Q: The target is a peptidase inhibitor family I36 protein from Catellatospora.

Target sequence: MRLLHKGLLATGAMVAALLASPVAAQATGTPVCPSSDGTGCLYAWTWYNNEGYQCSWFNSDGNWGDDCPEGLSGGFRNQASSLENQSSHGNYARLYFHPSYTGAWACVGPGEYWNDLSVKRFNRGSGRDGYNYVIDNEIAGFKWSTSCG

Starting minibinder: MSKEEFYHALKEALKNLPQEKRIELYRAARDPENAAKLAPYLKELEEKGLLSKNPEEIYERMKKIIQ

This is the structural model for those sequences.
């Protein structure tokens, strides 16, 4: 499946990306950024520097364990190694160590690209599980927020 | 093995190790020479259903492969 951040690979016919099904993305449950220019979403990749499998979220999602993409069994929980906050409304993406917006968190500012999560830590939520853990491969979900609180 | 499949297999093989050991090998695998040496081993583990079966043994073997 091709996505906007994969450049030329995103040019395949939408029907082809749904090769086994003529009515595709909504039946799969896979998160897809619905905006026509790819803005307003959080993007994440399973490798550094936006390589590997890609997933994107328009809405807050507290449980990445059942999310995209079709080639990645077990979902995107604990799989992200790079990410980019493409919020069009100035929102932070709060990254959480545990599902359901629990555990320690970290904030990606609007427009920020974090190419290497191995140098980032859950630096918010002192006293919560995961506080000061390195973020790489540890994100369970995220929430949009107007502050990093 | 595609890049995506390699990254996923590497992560599956090491997921039950302490974080510092996981990151050590993830960073080493950024070097294409190391990735090339590790790929056949990971493919073998995947084919045998052993990717996550003995994480400390897998870690030590990977260290030797890229040594």
């Amino acid at each position: 499946m091709r996505l906007l951040h994969k450049g030329l690979l995103a040019t395949g016919a939408m029907v082809a990306a749904l090769l086994a099904s003529p009515v595709a993305a909504q039946a799969t449950g896979t998160p897809v950024c619905p905006s026509s220019d790819g803005t307003g979403c959080l993007y994440a990749w399973t490798w550094y520097n936006n390589e590997g499998y890609q997933c994107s979220w328009f809405n807050s999602d507290g449980n990445w364990g059942d999310d995209c993409p079709e080639g990645l069994s077990g979902g995107f929980r604990n799989q992200a190694s790079s990410l980019e906050n493409q919020s069009s409304h100035g929102n932070y993406a709060r990254l959480y160590f545990h599902p359901s917006y629990t555990g320690a968190w970290a904030c990606v500012g609007p427009g920020e690209y974090w190419n290497d999560l191995s140098v980032k830590r859950f630096n918010r939520g002192s006293g919560r599980d995961g506080y000061n853990y390195v973020i790489d491969n540890e994100i369970a979900g995220f929430k949009w927020s107007t502050s990093c609180g | 093995m595609s890049k995506e499949e390699f990254y996923h297999a590497l992560k599956e093989a090491l997921k039950n190790l302490p974080q510092e050991k996981r990151i050590e090998l993830y960073r080493a695998a950024r070097d294409p020479e190391n990735a090339a040496k590790l790929a056949p081993y990971l493919k073998e583990l995947e084919e045998k259903g052993l990717l996550s079966k003995n994480p400390e043994e897998i870690y030590e073997r990977m260290k030797k492969i890229i040594q």

A: All structures and outcomes discussed here are a model's predictions, plausible but unconfirmed by measurement.

Q: The first binder mutant is E4Q+H8G+Q19S+L25M. What do the original residues touch, and what happens?

A: E4 rests against target G52 and Y53, H8 meets target L72, and Q19 hydrogen-bonds to target E138 and the V134 backbone. L25 has no lasting contact. The modelled interface deteriorates sharply, leaving no reliable placement. Glycine may weaken the first helix and serine may be too short, but the edits cannot be judged separately.

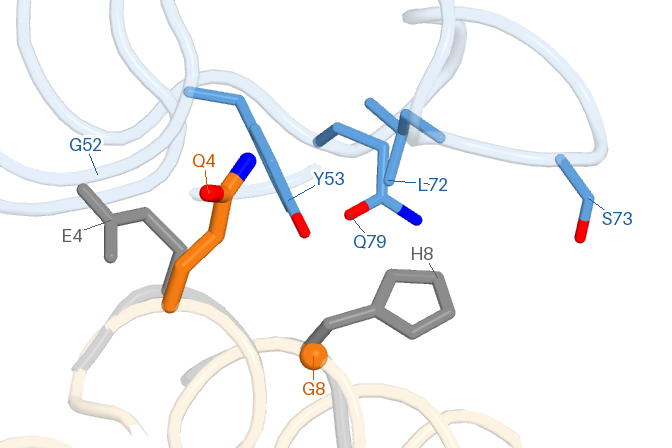
E4Q and H8G overlaid on the earlier pose near target G52, Y53 and L72, with old side chains gray, new ones orange and target residues blue. Throughout, dashed lines are the polar contacts of just the one model drawn; the text goes by what most predictions agree on, which may be fewer bonds.

Q: What about A29V, in the second helix?

A: A29 lies against target W47. The mutant ranks lower, so the starting sequence remains the working design. Valine still touches that tryptophan, so contacts do not explain the drop. Its branching next to the backbone may suit a helix less well.

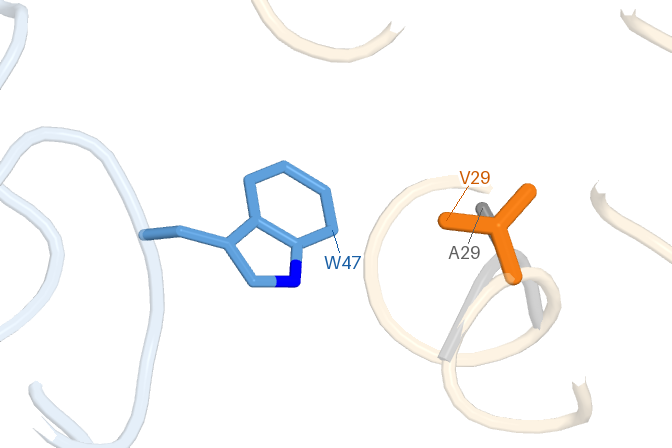
A29V beside target W47, with the old binder overlaid on the new pose.

Q: And A29Y, replacing the same alanine beside target W47?

A: This one is favored by the calculation and becomes the working design. Tyrosine only grazes target W47, so the contacts offer little explanation. It may help by covering the edge of the site without valine's awkward branching.

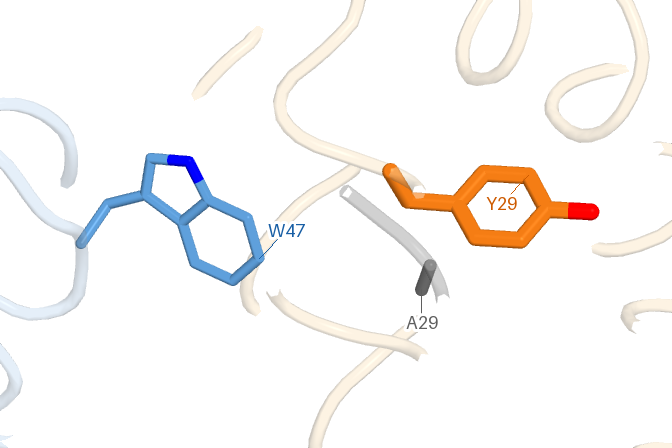
A29Y beside target W47.

Q: With Y29 in place, how does E4N+Y26L fare?

A: E4 contacts target G52 and Y53, while Y26 leans on target W47 and Y48. The modelled interface improves, and both edits carry forward. N4 keeps the same partners, whereas L26 touches only target W47. Binder Q19 gains a hydrogen bond to target E138, while binder I23 and R27 lose contacts with target S118. Removing a negative charge near target E51 may help, though this pair isolates neither edit.

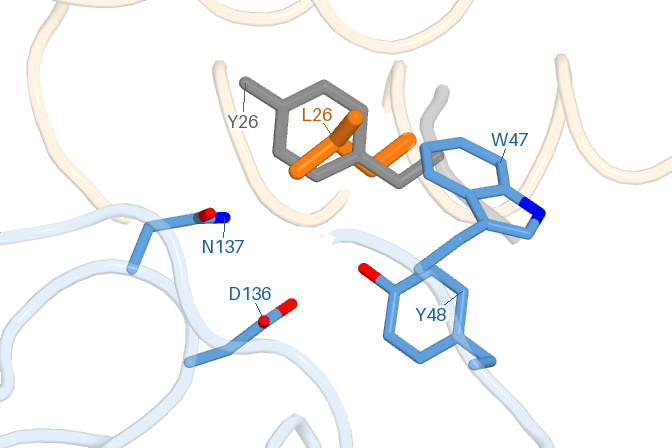
Y26L near target W47, Y48, D136 and N137.

Q: What does S2T+Y7Q+L25M+L26Y do?

A: S2 and L25 have no consistent partners. Y7 touches target W47 and G52 and hydrogen-bonds to target E51, and L26 meets target W47. The mutant outperforms the working design in silico and replaces it.

Q7 keeps only the contact with target W47, and the restored Y26 lies against target Y48. Binder Y29 now settles onto target W47, and binder R27 hydrogen-bonds to the backbone and side chain of target S118, while binder R30 loses its bond to that serine. A slimmer residue at position 7 may let the helices seat better around the tryptophan, but the credit belongs to the whole set.

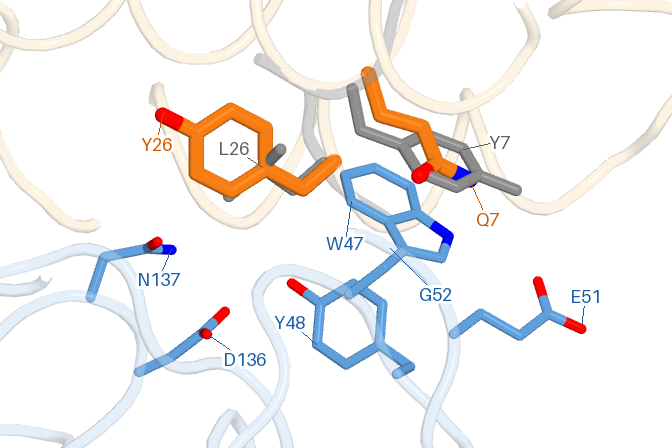
Y7Q and L26Y around target W47, Y48, E51 and G52.

Q: From there, what comes of Q19M+R22Y+R27A+R30L?

A: Q19 bonds to target V134 and E138, and R27 to target S118. R22 and R30 form salt bridges with target E138 and D116, respectively. The mutant is strongly disfavored by the calculation, and its position becomes uncertain. Stripping this helix of arginines probably spoils its match to an acidic, polar surface.

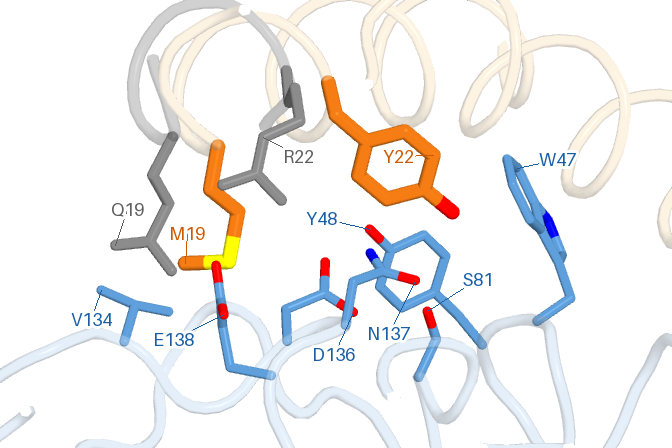
Q19M and R22Y overlaid on the earlier pose near target V134, D136 and E138.

Q: How about N4H+Q7M+Y26W+R27Q?

A: N4 sits against target G52 and Y53, while Q7, Y26 and R27 engage target W47, Y48 and S118, respectively. This combination ranks far lower and has no dependable arrangement. Tryptophan might crowd the aromatic patch, or glutamine might fall short of the serine, but neither effect is isolated.

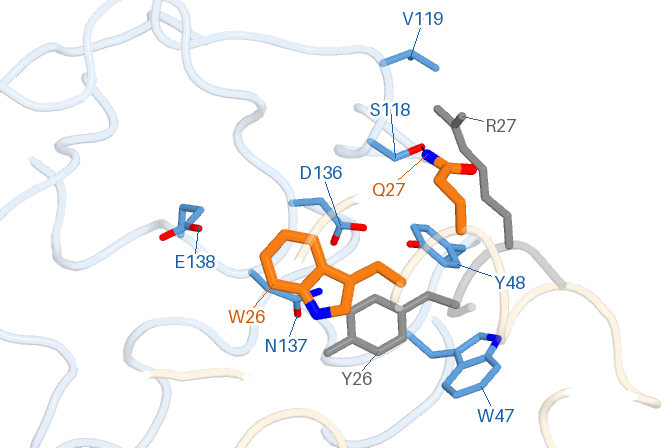
Y26W and R27Q near target W47, Y48 and S118.

Q: What is predicted for N4Y+I23V?

A: N4 touches target G52 and Y53, and I23 covers target S118 and V134. The pair underperforms badly in silico, with no trustworthy placement. Tyrosine could be too bulky against the target loop, and valine could leave a gap where isoleucine fits.

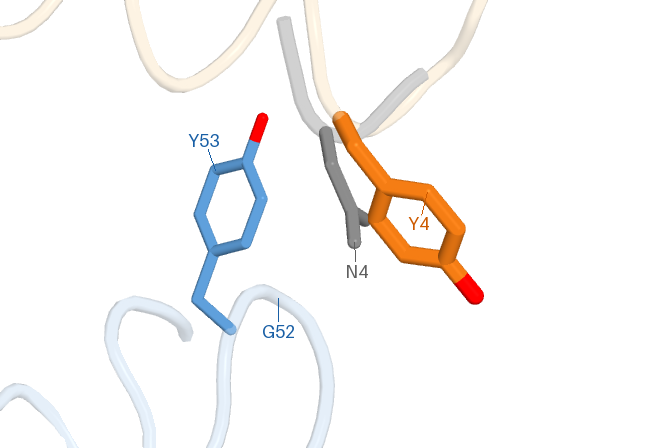
N4Y overlaid on the earlier pose beside target G52 and Y53.

Q: And N4E alone, returning to the starting residue beside target G52 and Y53?

A: The modelled interface deteriorates greatly, so N4 stays. Glutamate keeps the same neighbors, but binder R30 loses contact with target W47. Repulsion from nearby target E51 is a plausible cause. This reversal also suggests that E4N contributes to the earlier gain from E4N+Y26L.

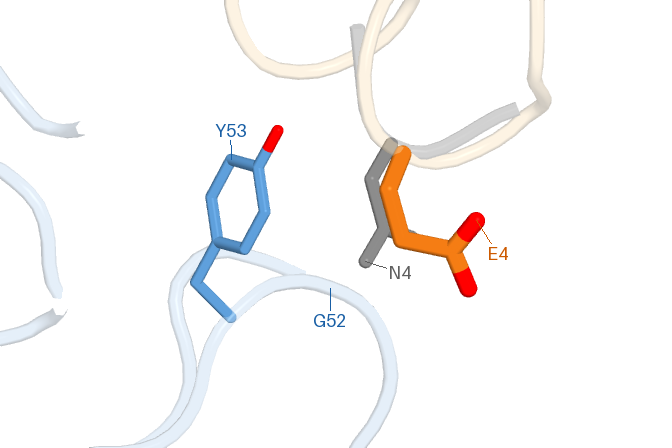
N4E beside target G52 and Y53.

Q: What happens with K3R+N4R+Q7D+K11R?

A: K3 forms a salt bridge with target E51, N4 meets target G52 and Y53, and Q7 touches target W47. K11 lies along that tryptophan and hydrogen-bonds to the target's S81, N137 and the backbones of T46 and Q79. The mutant ranks much lower, and the model cannot place it reliably. Arginine's broad tip may not fit the polar pocket that holds lysine's compact amine, although the other edits could matter as much.

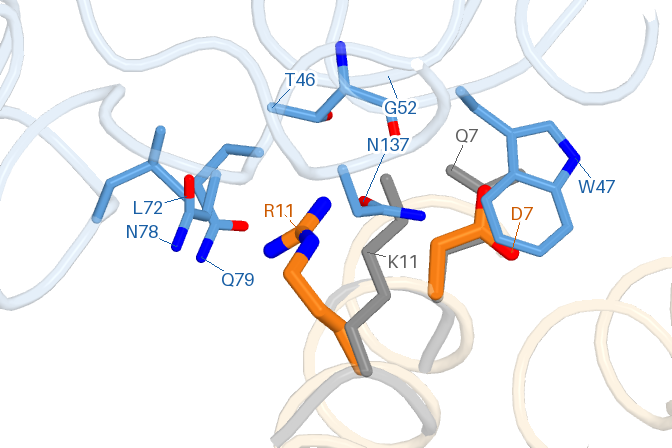
K11R and Q7D overlaid on the earlier pose near target T46, W47, Q79 and N137.

Q: How does Q7L+R30M compare?

A: Q7 contacts target W47, while R30 lies across target W47 and Y48 and pairs with target D116. The pair is heavily disfavored by the calculation. The binder shifts, with L7 still on target W47 and M30 touching only target Y48. Binder Y26 picks up target W47, and binder R27 takes over the salt bridge but loses its bond to the target S118 backbone. Binder Q19 also releases target E138. The new contacts apparently cannot make up for the disturbed polar network.

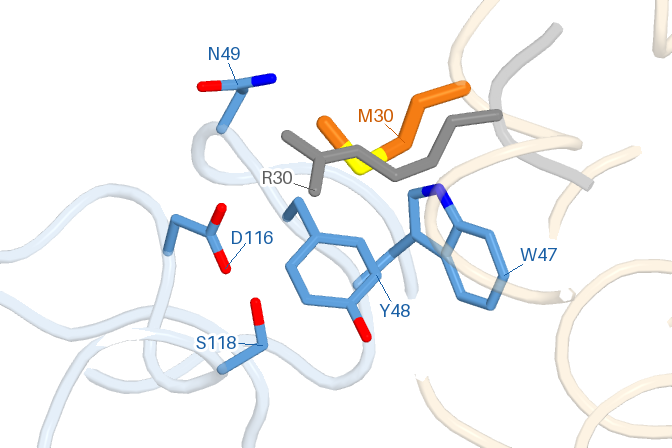
R30M near target W47, Y48, D116 and S118.

Q: Where does E5Q+R27L land?

A: E5 only brushes target Y53, whereas R27 hydrogen-bonds to target S118. The mutant ranks far below the working design, without a clear docking geometry. Leucine's side chain cannot form those bonds, making it the likelier cause, though E5Q is not ruled out.

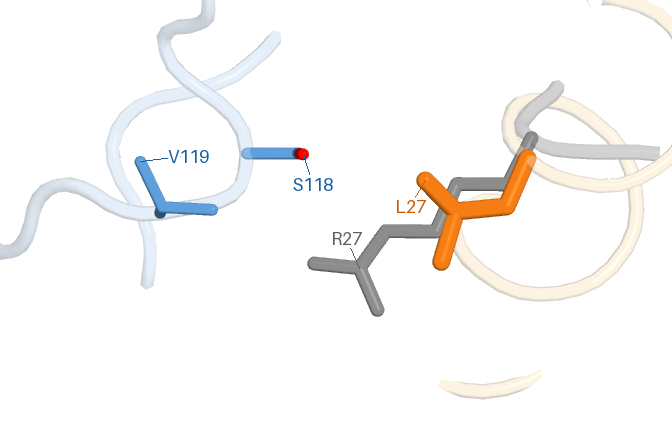
R27L overlaid on the earlier pose near target S118 and V119.

Q: What about Q19L by itself?

A: Q19 rests against target V134 and hydrogen-bonds to its backbone and to target E138. The modelled interface deteriorates severely, and no convincing complex emerges. Leucine is similar in size but nonpolar, which suggests that this position depends on glutamine's amide.

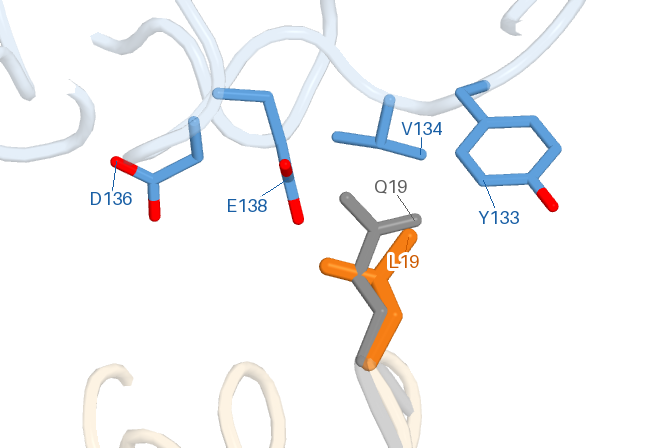
Q19L overlaid on the earlier pose near target V134 and E138.

Q: R30H changes the arginine spanning target W47, Y48 and D116. What follows?

A: It underperforms by a wide margin in silico, and its contacts cannot be assigned reliably. Histidine is shorter and mostly neutral, so, like methionine, it probably cannot both cover the rings and pair with the aspartate.

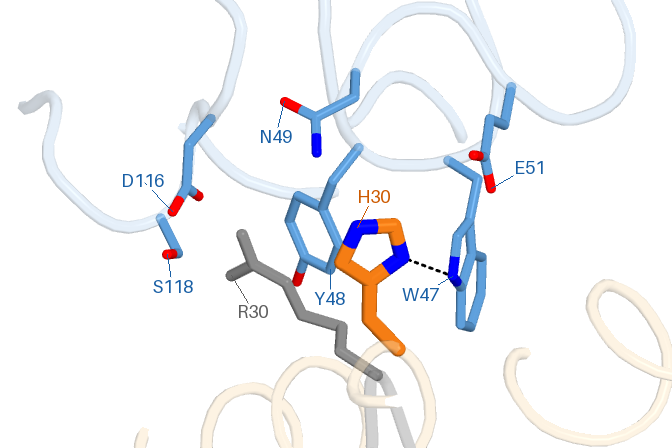
R30H near target W47, Y48 and D116.

Q: And R27E, at the arginine that bonds to target S118?

A: The charge reversal is strongly disfavored by the calculation. E27 makes no persistent contact with the target. Glutamate lacks arginine's hydrogen-bond donors and may also be repelled by target D116.

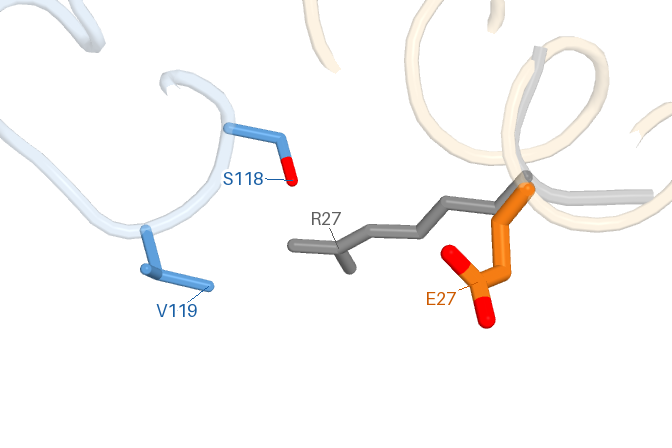
R27E near target S118 and V119.

Q: What does Y29I do, given that the tyrosine rests on target W47?

A: The mutant ranks much lower, with its placement unresolved. Isoleucine removes the ring and, like valine, branches next to the backbone. Together, the results suggest that this position tolerates alanine, prefers tyrosine and accommodates such branching poorly.

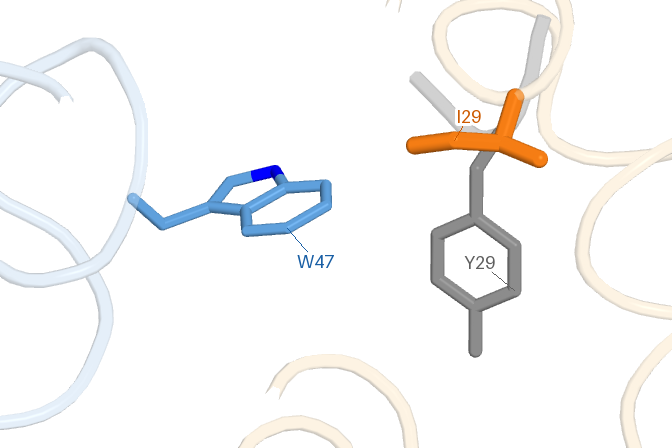
Y29I beside target W47.

Q: How is K3Y+N4D+R22M+R27I judged?

A: K3 and R22 pair with target E51 and E138, respectively. N4 touches target G52 and Y53, and R27 bonds to target S118. The modelled interface deteriorates steeply, leaving no credible pose. Removing positive charges while adding a negative one probably suits this acidic site poorly, though no single edit can be blamed.

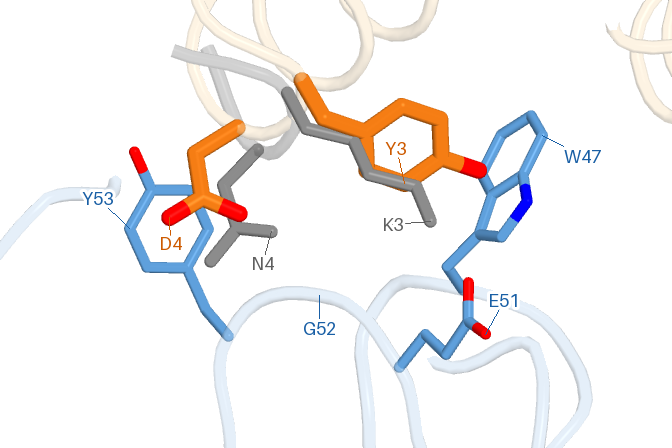
N4D and K3Y overlaid on the earlier pose near target E51, G52 and Y53.

Q: What is the effect of L10W?

A: L10 makes only glancing contact with target W47. In silico, the mutant greatly underperforms and cannot be positioned with confidence. The large indole may crowd that target residue or disturb the packing between the binder's helices.

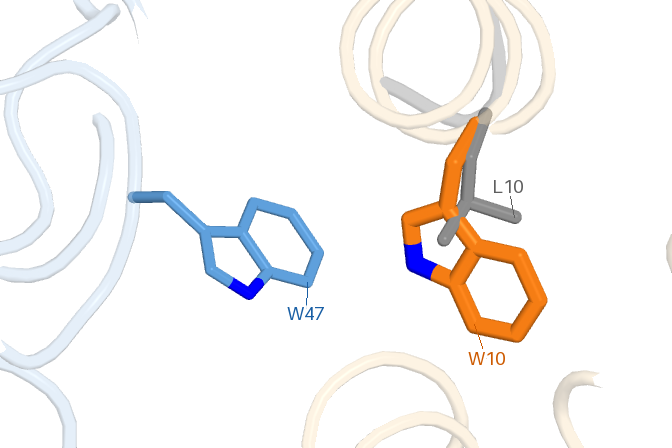
L10W beside target W47.

Q: And N4D+E5R+Q19H+Y26W?

A: N4 meets target G52 and Y53, with binder E5 skimming the latter. Q19 bonds to target V134 and E138, and Y26 lies against target Y48. This mutant ranks far lower, and its geometry is uncertain. An acid at position 4, the lost glutamine amide or extra bulk at position 26 could each contribute.

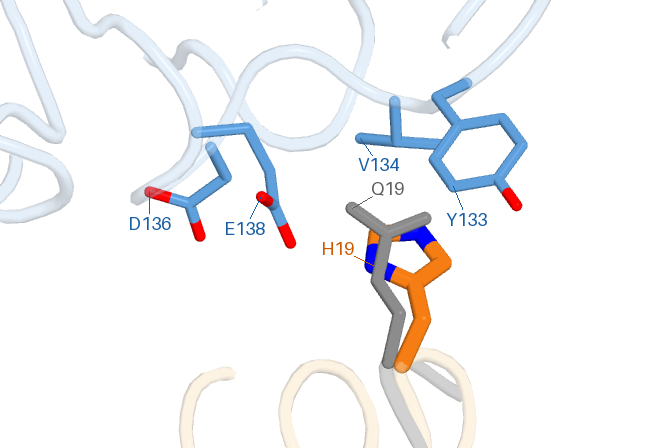
Q19H overlaid on the earlier pose near target V134 and E138.

Q: Which design is best overall?

A: It is the working design carrying S2T+E4N+Y7Q+L25M+A29Y, with position 26 back at its original tyrosine. It ranks far higher than the start, and its interface is predicted with confidence.

Final sequence: MTKNEFQHALKEALKNLPQEKRIEMYRAYRDPENAAKLAPYLKELEEKGLLSKNPEEIYERMKKIIQ

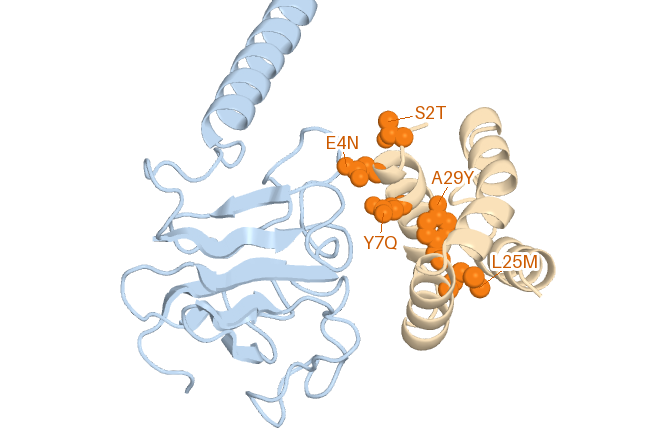
The whole final complex, with the target pale blue, the binder pale orange and side chains that differ from the start as orange spheres.

Q: What does this target want from a binder?

A: The predictions favor helices that surround target W47 and Y48, using binder Q7, Y26, Y29 and the long side chains of K11 and R30, with polar contacts all around.

Single edits give the clearest support for neutral asparagine at binder position 4, glutamine at 19 for target V134 and E138, arginine at 27 for target S118, tyrosine at 29 for target W47, and arginine at 30 for target D116 and the rings. The model also places binder K11 in a polar pocket, pairs binder K3 and R22 with target E51 and E138, and sets binder H8 and I23 against target L72 and V134. Those roles are less certain because these residues change only in combinations.

The predictions disfavor glutamate at binder position 4 or 27, valine or isoleucine at 29, tryptophan at 10, and trading the second helix's hydrogen bonds and salt bridges for hydrophobic side chains.